# Side-chain substitutions in a minibinder against pyridoxamine 5'-phosphate oxidase

The target is a pyridoxamine 5'-phosphate oxidase from Cyclobacteriaceae, possibly a single domain of the protein.

Target sequence: MLFNENESLSEIWQAVVHELHRGALDPKHPFRFANLGTIGKYGPEVRTVVIRSIGKNFEFHCFTDYRSEKVADLTASPIGTLHFYHSQKRVQIRIKAEVEIHHQDAVAKHFWKKVPNEAQNAYTSTLAPGTPISDPESGFDWAEKTDDQFFTVLKFIPQSIEALQLNGLRHLRILFSKKESWEGQWLVP

The site centers on a target helix bearing Gln14, Ala15, His18, Glu19, His21, Arg22 and Leu25. The following loop supplies Asp26 and Lys28, and a neighboring stretch runs from Ser53 to Lys56.

Starting binder sequence: MKYSEEDIEELEELIKRLIEEYGLGEEEVRYLERLAKDLMEEGRSVEEIKEMLEQFAKYFSEV

In silico complex, binder last:
Amino acid sequence: MLFNENESLSEIWQAVVHELHRGALDPKHPFRFANLGTIGKYGPEVRTVVIRSIGKNFEFHCFTDYRSEKVADLTASPIGTLHFYHSQKRVQIRIKAEVEIHHQDAVAKHFWKKVPNEAQNAYTSTLAPGTPISDPESGFDWAEKTDDQFFTVLKFIPQSIEALQLNGLRHLRILFSKKESWEGQWLVP
Amino acid sequence: MKYSEEDIEELEELIKRLIEEYGLGEEEVRYLERLAKDLMEEGRSVEEIKEMLEQFAKYFSEV
Repeated sequence: MLFNENESLSEIWQAVVHELHRGALDPKHPFRFANLGTIGKYGPEVRTVVIRSIGKNFEFHCFTDYRSEKVADLTASPIGTLHFYHSQKRVQIRIKAEVEIHHQDAVAKHFWKKVPNEAQNAYTSTLAPGTPISDPESGFDWAEKTDDQFFTVLKFIPQSIEALQLNGLRHLRILFSKKESWEGQWLVP
Repeated sequence: MKYSEEDIEELEELIKRLIEEYGLGEEEVRYLERLAKDLMEEGRSVEEIKEMLEQFAKYFSEV
């Protein structure tokens, strides 16, 4: 368990924040991966993203390709949900966030320098993500030299964080909101 | 994973060094101690635990 009902909401907030930072700093932690929900053209869309860092102002950063559908979705509607699940602690975290798209700007260039050279190829494919191909090998057409042309940083600015923890047949549910200075509120599970 | 008394002493000394190096307060110290305990319960190697403690200490110093 990540927390219990005998802890203060402030203590639970600190436990949640600690666990989220584990994801950003520890590639082996389950909170390294989140499901990102976006508003698509034809309805809700969801995919897995990797949490790369959490900044000084509690903003979350993910890397993507500017040509991806998630970027198109967020360009049209800059709202996303990050969904996390820890199977061993049996806790779900959902973050509702406003999203900034950073592409060929200071933020994107700052993070590009931190991407290892061998990983930079993921953002240099001559084909956009989702392009139909006849076989898997056709999708690995890399640019002659790596550059940051399509490298994009999604910056998530949390507005609320909900924790739902399974305790046998009972659940614990708490909402933390930015409007309430991250003070917690117990909810009916 | 099983940790020797020597391993535990090494981690404790590292935490003390990080506190001084980064000027950490009581709340940050509690976070580092909890982090070490959690990583030990997860069976992480001493070297992995040390790396995580250093990264968290650096993070706290930048906030």

This 63-residue binder faces the target with its second and third helices. Its Glu42, Arg44 and Glu48 form salt bridges with target Arg22, Asp26 and Lys28, respectively, while its Leu35, Met52, Phe56 and Tyr59 provide packing.

All structures and outcomes here come from computational predictions evaluated at the interface, not from measurements. Each candidate is made from the best design so far and compared with it.

## Tyr31→Phe and Val63→Gln

Binder Tyr31, in the second helix, only grazes target Gln14 and His18. Val63, at the binder's C-terminus, brushes target Lys56.

Computed binding goes up, and both substitutions are carried forward. Phe31 lies against target His18 and His21. Gln63 rests on target Gly55 and Lys56 and hydrogen-bonds to the backbone of Ile54 and Lys56. Elsewhere, binder Asp38 gains a hydrogen bond to target His18, while binder Met52 loses contact with target Leu25. Better ring packing and an amide that reaches the backbone could each help, but their effects cannot be separated.

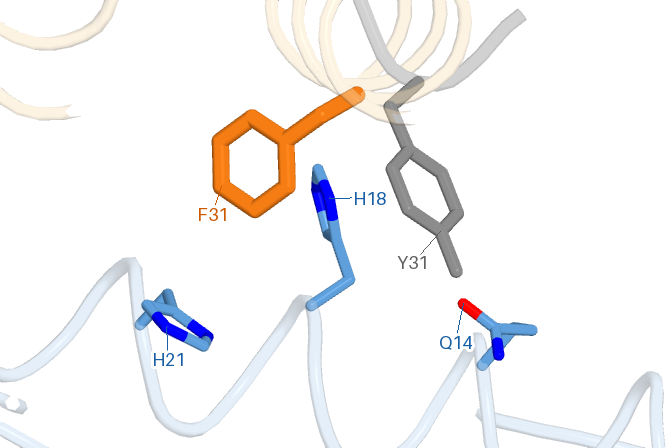
Tyr31→Phe, with the old side chain in gray, the new one in orange, and target Gln14, His18 and His21 in blue. Only one of the repeated predictions is pictured each time, with dashes for its possible hydrogen bonds; the discussion ignores those that don't recur across predictions.

## Arg34→Ser and Tyr59→Phe

In the binder's second helix, Arg34 lies against target Ala15 and His18. In the third, Tyr59 contacts target His21 and Leu25 and hydrogen-bonds to the Ile54 backbone.

This candidate ranks lower and is set aside. Ser34 makes no lasting contact, and Phe59 keeps the packing but lacks the hydroxyl for the hydrogen bond. The binder also shifts: among other changes, its Asp38 trades the bond to target His18 for a salt bridge with target Lys89. Either substitution could be responsible.

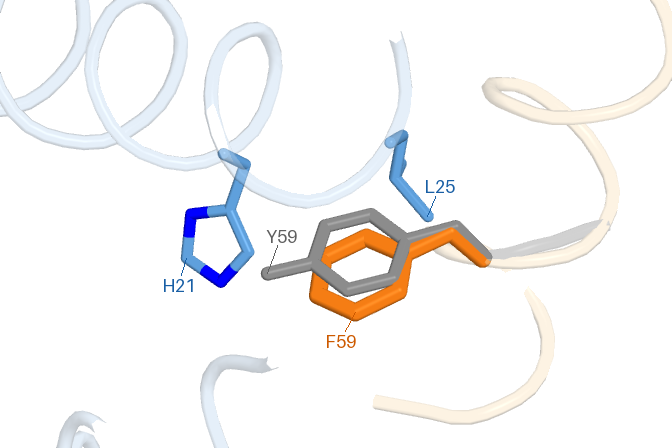
Tyr59→Phe beside target His21 and Leu25, with the old binder superimposed on the new pose.

## Glu42→Gln

Binder Glu42, in the second helix, forms a salt bridge with target Arg22.

The substitution is predicted to destabilize the complex severely, so Glu42 stays. The binder can no longer be placed reliably on the target. Glutamine is nearly the same size as glutamate but neutral, which suggests that the negative charge is what counts here.

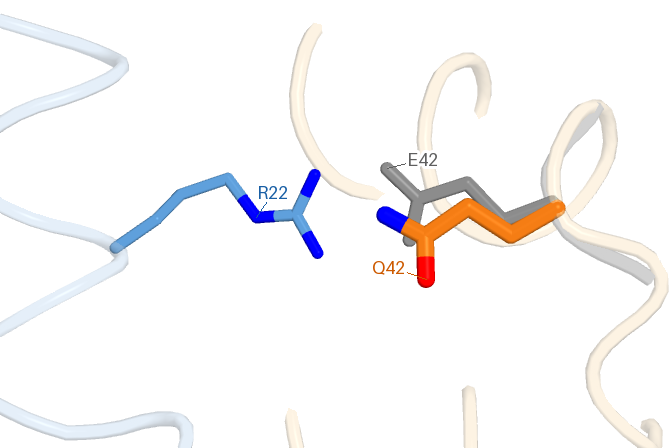
Glu42→Gln near target Arg22, with the variant overlaid on the earlier pose.

## Glu42→Tyr and Glu48→Gly

Binder Glu42 pairs with target Arg22, and Glu48, in the third helix, pairs with target Lys28.

Computed binding goes down sharply, and neither substitution is kept. No dependable bound arrangement emerges. Removing the acidic partners of these basic residues is a likely cause, and glycine may also loosen the helix. Since changing Glu42 alone is already so costly, the share due to Glu48 is unknown.

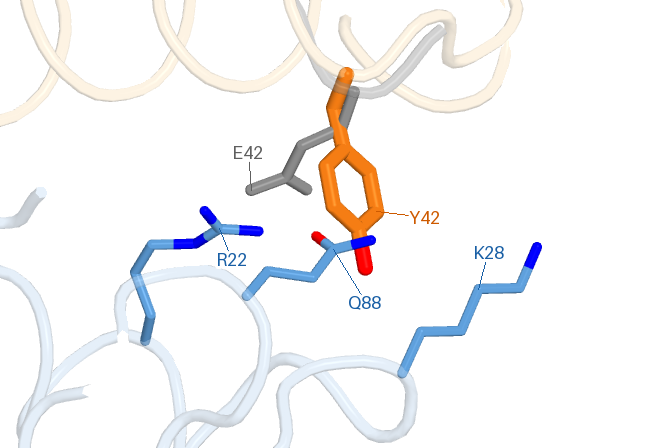
Glu42→Tyr overlaid on the earlier pose, with target Arg22, Lys28 and Gln88.

## Asp38→Ser

Binder Asp38, in the second helix, hydrogen-bonds to target His18 and sits near the like-charged target Glu19.

The candidate ranks far lower and is dropped, with its position on the target left uncertain. Serine would relieve the repulsion, but it is shorter and uncharged. Aspartate's bond to His18, and perhaps its charge near target Arg22, appear to outweigh the cost of an acidic neighbor.

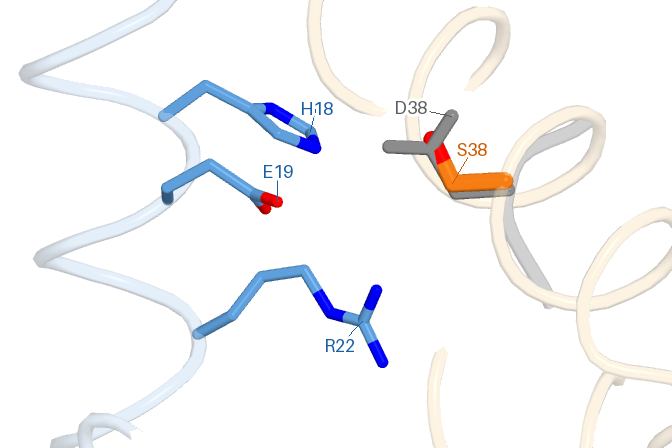
Asp38→Ser with target His18, Glu19 and Arg22.

## Arg34→Met, Asp38→Tyr and Glu48→Trp

Binder Arg34 contacts target Ala15 and His18, Asp38 hydrogen-bonds to that same histidine, and Glu48 bridges to target Lys28.

Together the substitutions are predicted to diminish binding greatly, and all are discarded. The prediction settles on no trustworthy pose. Exchanging charged side chains for largely hydrophobic ones probably suits this polar surface poorly, though no single substitution can be blamed.

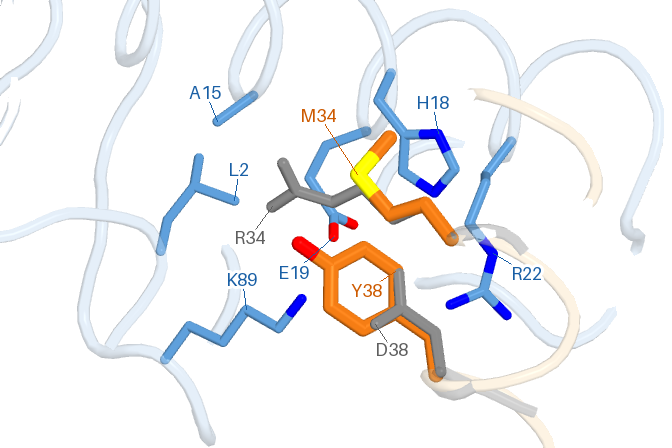
Arg34→Met and Asp38→Tyr overlaid on the earlier pose, near target Ala15, His18, Glu19 and Arg22.

## Arg34→Leu

Here binder Arg34, which rests on target Ala15 and His18, changes alone.

Computed binding goes down, so arginine remains. Leu34 still touches His18 but loses Ala15. Leucine is more hydrophobic, yet it seems to lack the reach to span both.

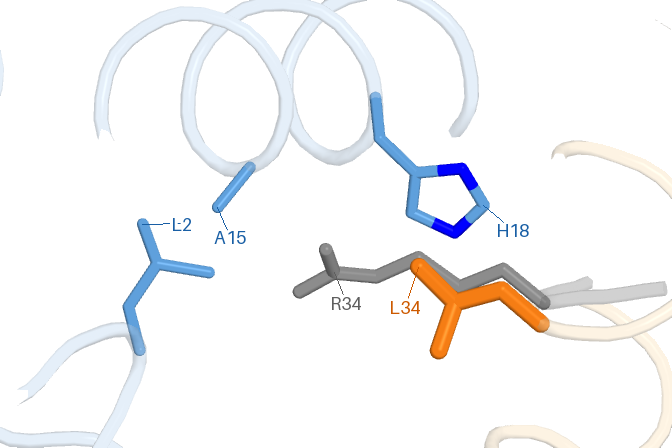
Arg34→Leu with target Leu2, Ala15 and His18.

## Phe56→Tyr

Binder Phe56, in the third helix, sits against target His21, Arg22 and Leu25.

Predicted binding is essentially unchanged, and the best design so far keeps phenylalanine. Tyr56 retains His21 and Leu25 but gives up Arg22. The added hydroxyl is apparently tolerated, and the ring's contact with Arg22 may contribute little.

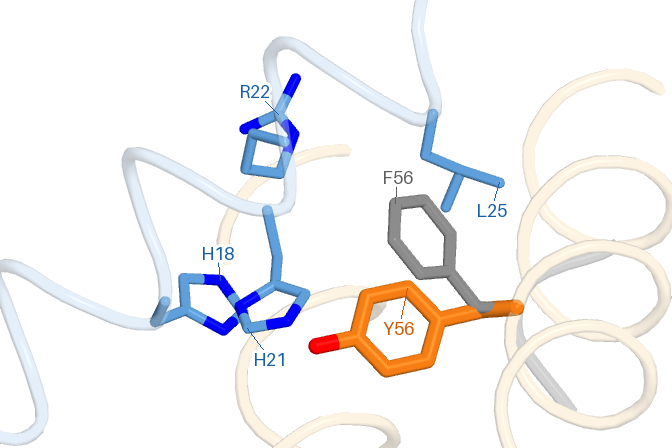
Phe56→Tyr among target His18, His21, Arg22 and Leu25.

## Asp38→Tyr, Leu39→His and Gln63→Asp

Binder Asp38 bonds to target His18, and its helix neighbor Leu39 only skims target Arg22 and Asp26. Binder Gln63 hydrogen-bonds to the target backbone at Ile54 and Lys56.

This combination ranks far lower and is not kept. Its docking is too uncertain for contacts to be read. Losing Asp38 might suffice, as the serine variant suggests, although aspartate at position 63 also lacks glutamine's hydrogen-bond-donating amide.

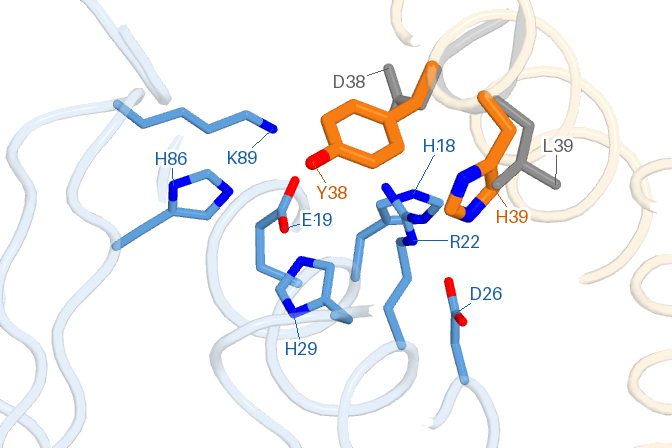
Asp38→Tyr and Leu39→His overlaid on the earlier pose, near target His18, Glu19, Arg22 and Asp26.

## Tyr59→Val and Phe60→Ser

Binder Tyr59 touches target His21 and Leu25 and bonds to the Ile54 backbone. Next along the third helix, Phe60 makes only glancing contact with target His21.

The pair is predicted to destabilize the complex and is left behind. Neither new side chain engages the target steadily. Binder Gln55 gains contact with target Leu25, while binder Phe56 loses target Arg22. The loss of Tyr59's interactions is a plausible cause, but removing the Phe60 ring may matter too.

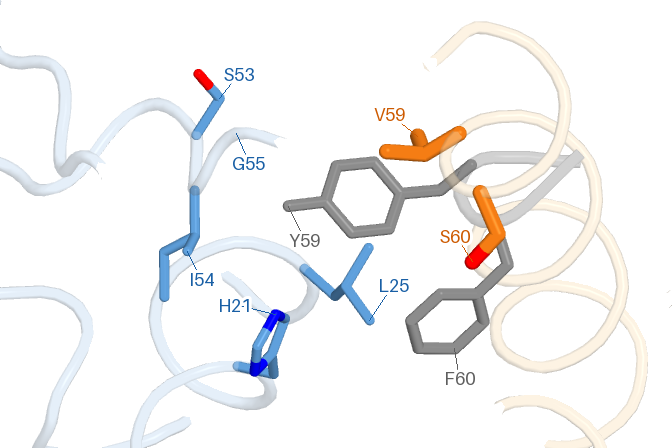
Tyr59→Val and Phe60→Ser with target His21, Leu25, Ser53, Ile54 and Gly55.

## Arg34→Glu

This substitution reverses the charge of binder Arg34, which lies on target Ala15 and His18.

Glutamate is predicted to diminish binding and is not adopted. Glu34 has no persistent target contact. Lost packing probably explains this, and an extra acid may also be unwelcome near target Glu19.

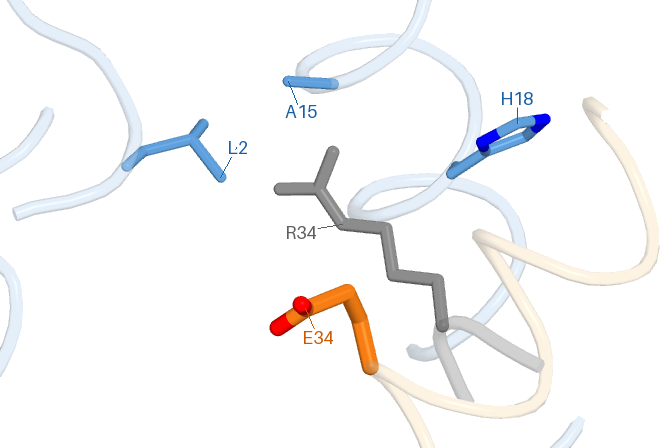
Arg34→Glu with target Leu2, Ala15 and His18.

## Arg34→Thr

A small, branched, polar residue replaces binder Arg34 opposite target Ala15 and His18.

The candidate ranks lower, leaving arginine in place. Like leucine, Thr34 reaches only His18. Hydrophobic, acidic and neutral polar replacements all lose Ala15, which points to arginine's length as a useful feature.

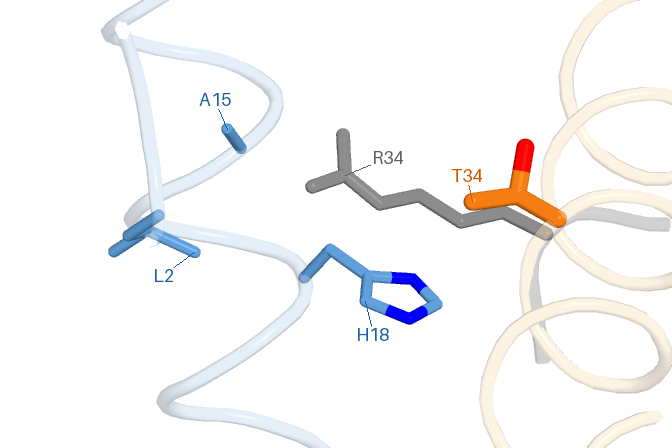
Arg34→Thr with target Leu2, Ala15 and His18.

## Leu35→Tyr

Binder Leu35, in the second helix, nestles against target Arg22.

Computed binding goes down steeply, and leucine is retained. The variant finds no convincing placement. A larger, rigid ring may crowd Arg22 and disturb its salt bridge with binder Glu42.

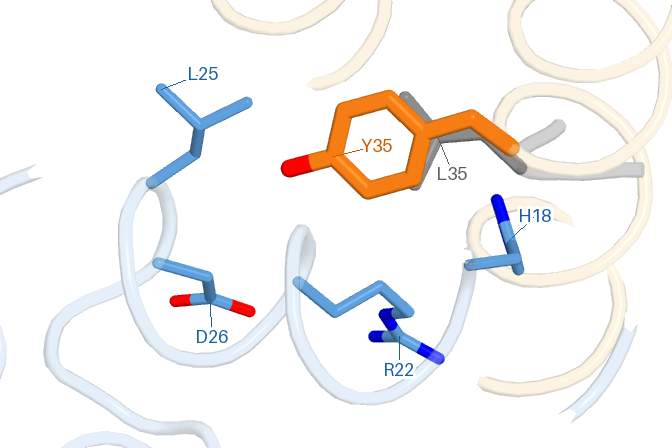
Leu35→Tyr with target His18, Arg22, Leu25 and Asp26.

## Gln55→Lys

Binder Gln55, in the third helix, makes marginal contact with target Leu25.

Lysine is predicted to boost binding and joins the best design so far. Lys55 both lies against Leu25 and hydrogen-bonds to its backbone. Its flexible hydrocarbon chain probably covers the leucine while its amino group reaches a carbonyl exposed at the end of the target helix.

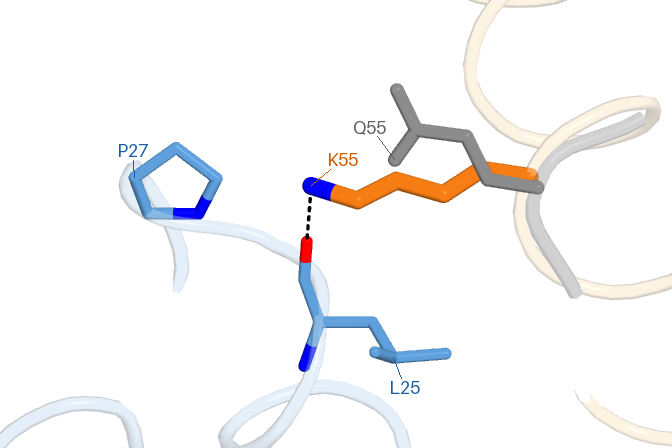
Gln55→Lys beside target Leu25 and Pro27.

## Lys55→Trp

Tryptophan replaces the newly added binder Lys55, which contacts target Leu25 and bonds to its backbone.

This candidate ranks far lower, so Lys55 stays. The modelled complex has no well-defined arrangement. The bulky indole probably cannot reproduce lysine's backbone bond and may not fit beside Leu25.

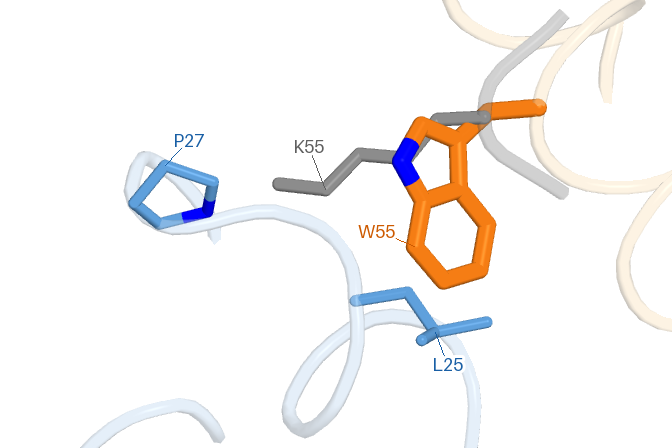
Lys55→Trp beside target Leu25 and Pro27.

## Ile8→Thr, Leu11→Phe and Tyr59→His

Ile8 and Leu11, in the binder's first helix, have no regular contact with the target. Binder Tyr59 at this stage touches target Leu25 and bonds to the Ile54 backbone.

The set is predicted to stabilize the complex, and all three substitutions are carried forward. Thr8 and Phe11 remain off the interface. His59 keeps the Leu25 contact, but both it and binder Gln63 lack the earlier bonds to target Ile54. The contacts do not explain the gain, and no one substitution can be credited.

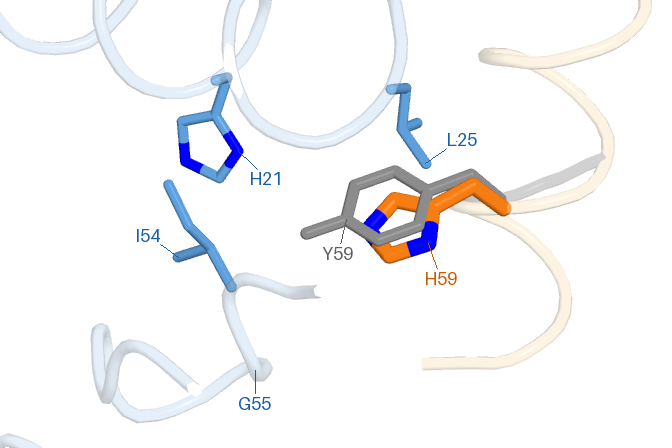
Tyr59→His with target His21, Leu25, Ile54 and Gly55.

## Phe56→His

Binder Phe56, lying against target His21, Arg22 and Leu25, gives way to a smaller, polar ring.

Computed binding goes up markedly, and the substitution is kept. His56 itself touches only Leu25, but salt bridges appear between binder Asp38 and target Arg22, and between binder Glu62 and target Lys114. Tyrosine also loses the Arg22 contact without any benefit, so that loss alone is an unlikely explanation. Histidine's smaller size may let the surfaces settle so that these charges can pair.

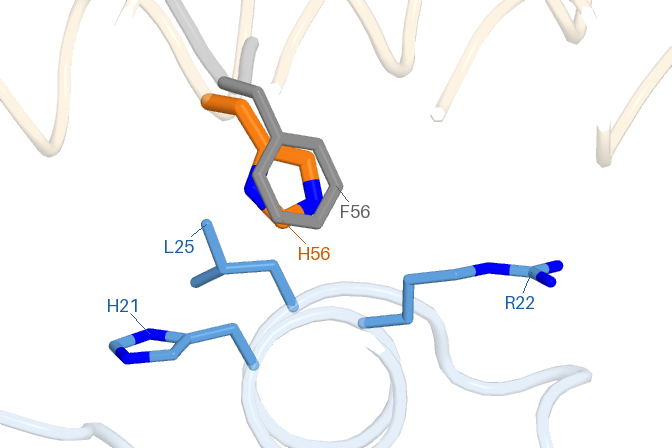
Phe56→His with target His21, Arg22 and Leu25.

## The best design overall

The Phe56→His candidate is the best overall, ranking far higher than the start, and its interface is predicted with confidence. It carries Ile8→Thr, Leu11→Phe, Tyr31→Phe, Gln55→Lys, Phe56→His, Tyr59→His and Val63→Gln. In this model, binder His59 also hydrogen-bonds to the backbone of target Ile54.

Final binder sequence: MKYSEEDTEEFEELIKRLIEEYGLGEEEVRFLERLAKDLMEEGRSVEEIKEMLEKHAKHFSEQ

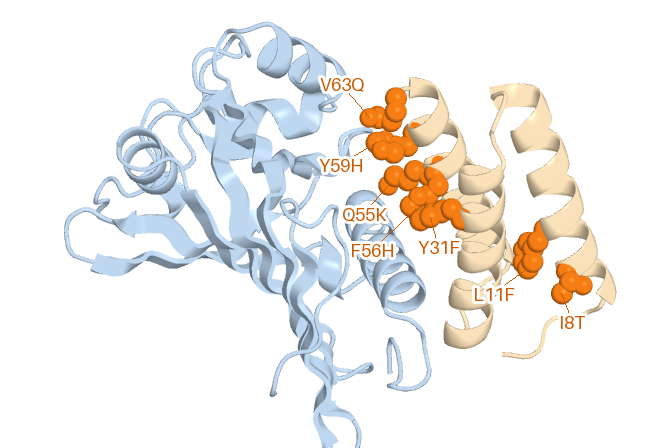
The final complex, with the target in pale blue, the binder in pale orange, and side chains that differ from the start as orange spheres.

## What this target wants from a binder

The predictions favor acidic side chains around target Arg22. Binder Glu42 and Asp38 both pair with it, Asp38 also bonds to target His18, and a compact Leu35 packs alongside. Binder Arg44 and Glu48 extend the charge pairing to target Asp26 and Lys28, though neither is tested alone.

Along the target helix, the favored design places Phe31 against target His18 and His21, and the long Arg34 across target Ala15 and His18. Around target Leu25, the predictions prefer a flexible hydrogen-bond donor at binder position 55 and a small polar ring at 56. A hydrogen-bonding ring at 59 and glutamine at 63 reach the target backbone, although the evidence for these, as for Phe31, comes from combined substitutions.

The predictions argue against neutralizing binder positions 38 or 42, shortening 34, or putting a bulky aromatic side chain at 35 or 55.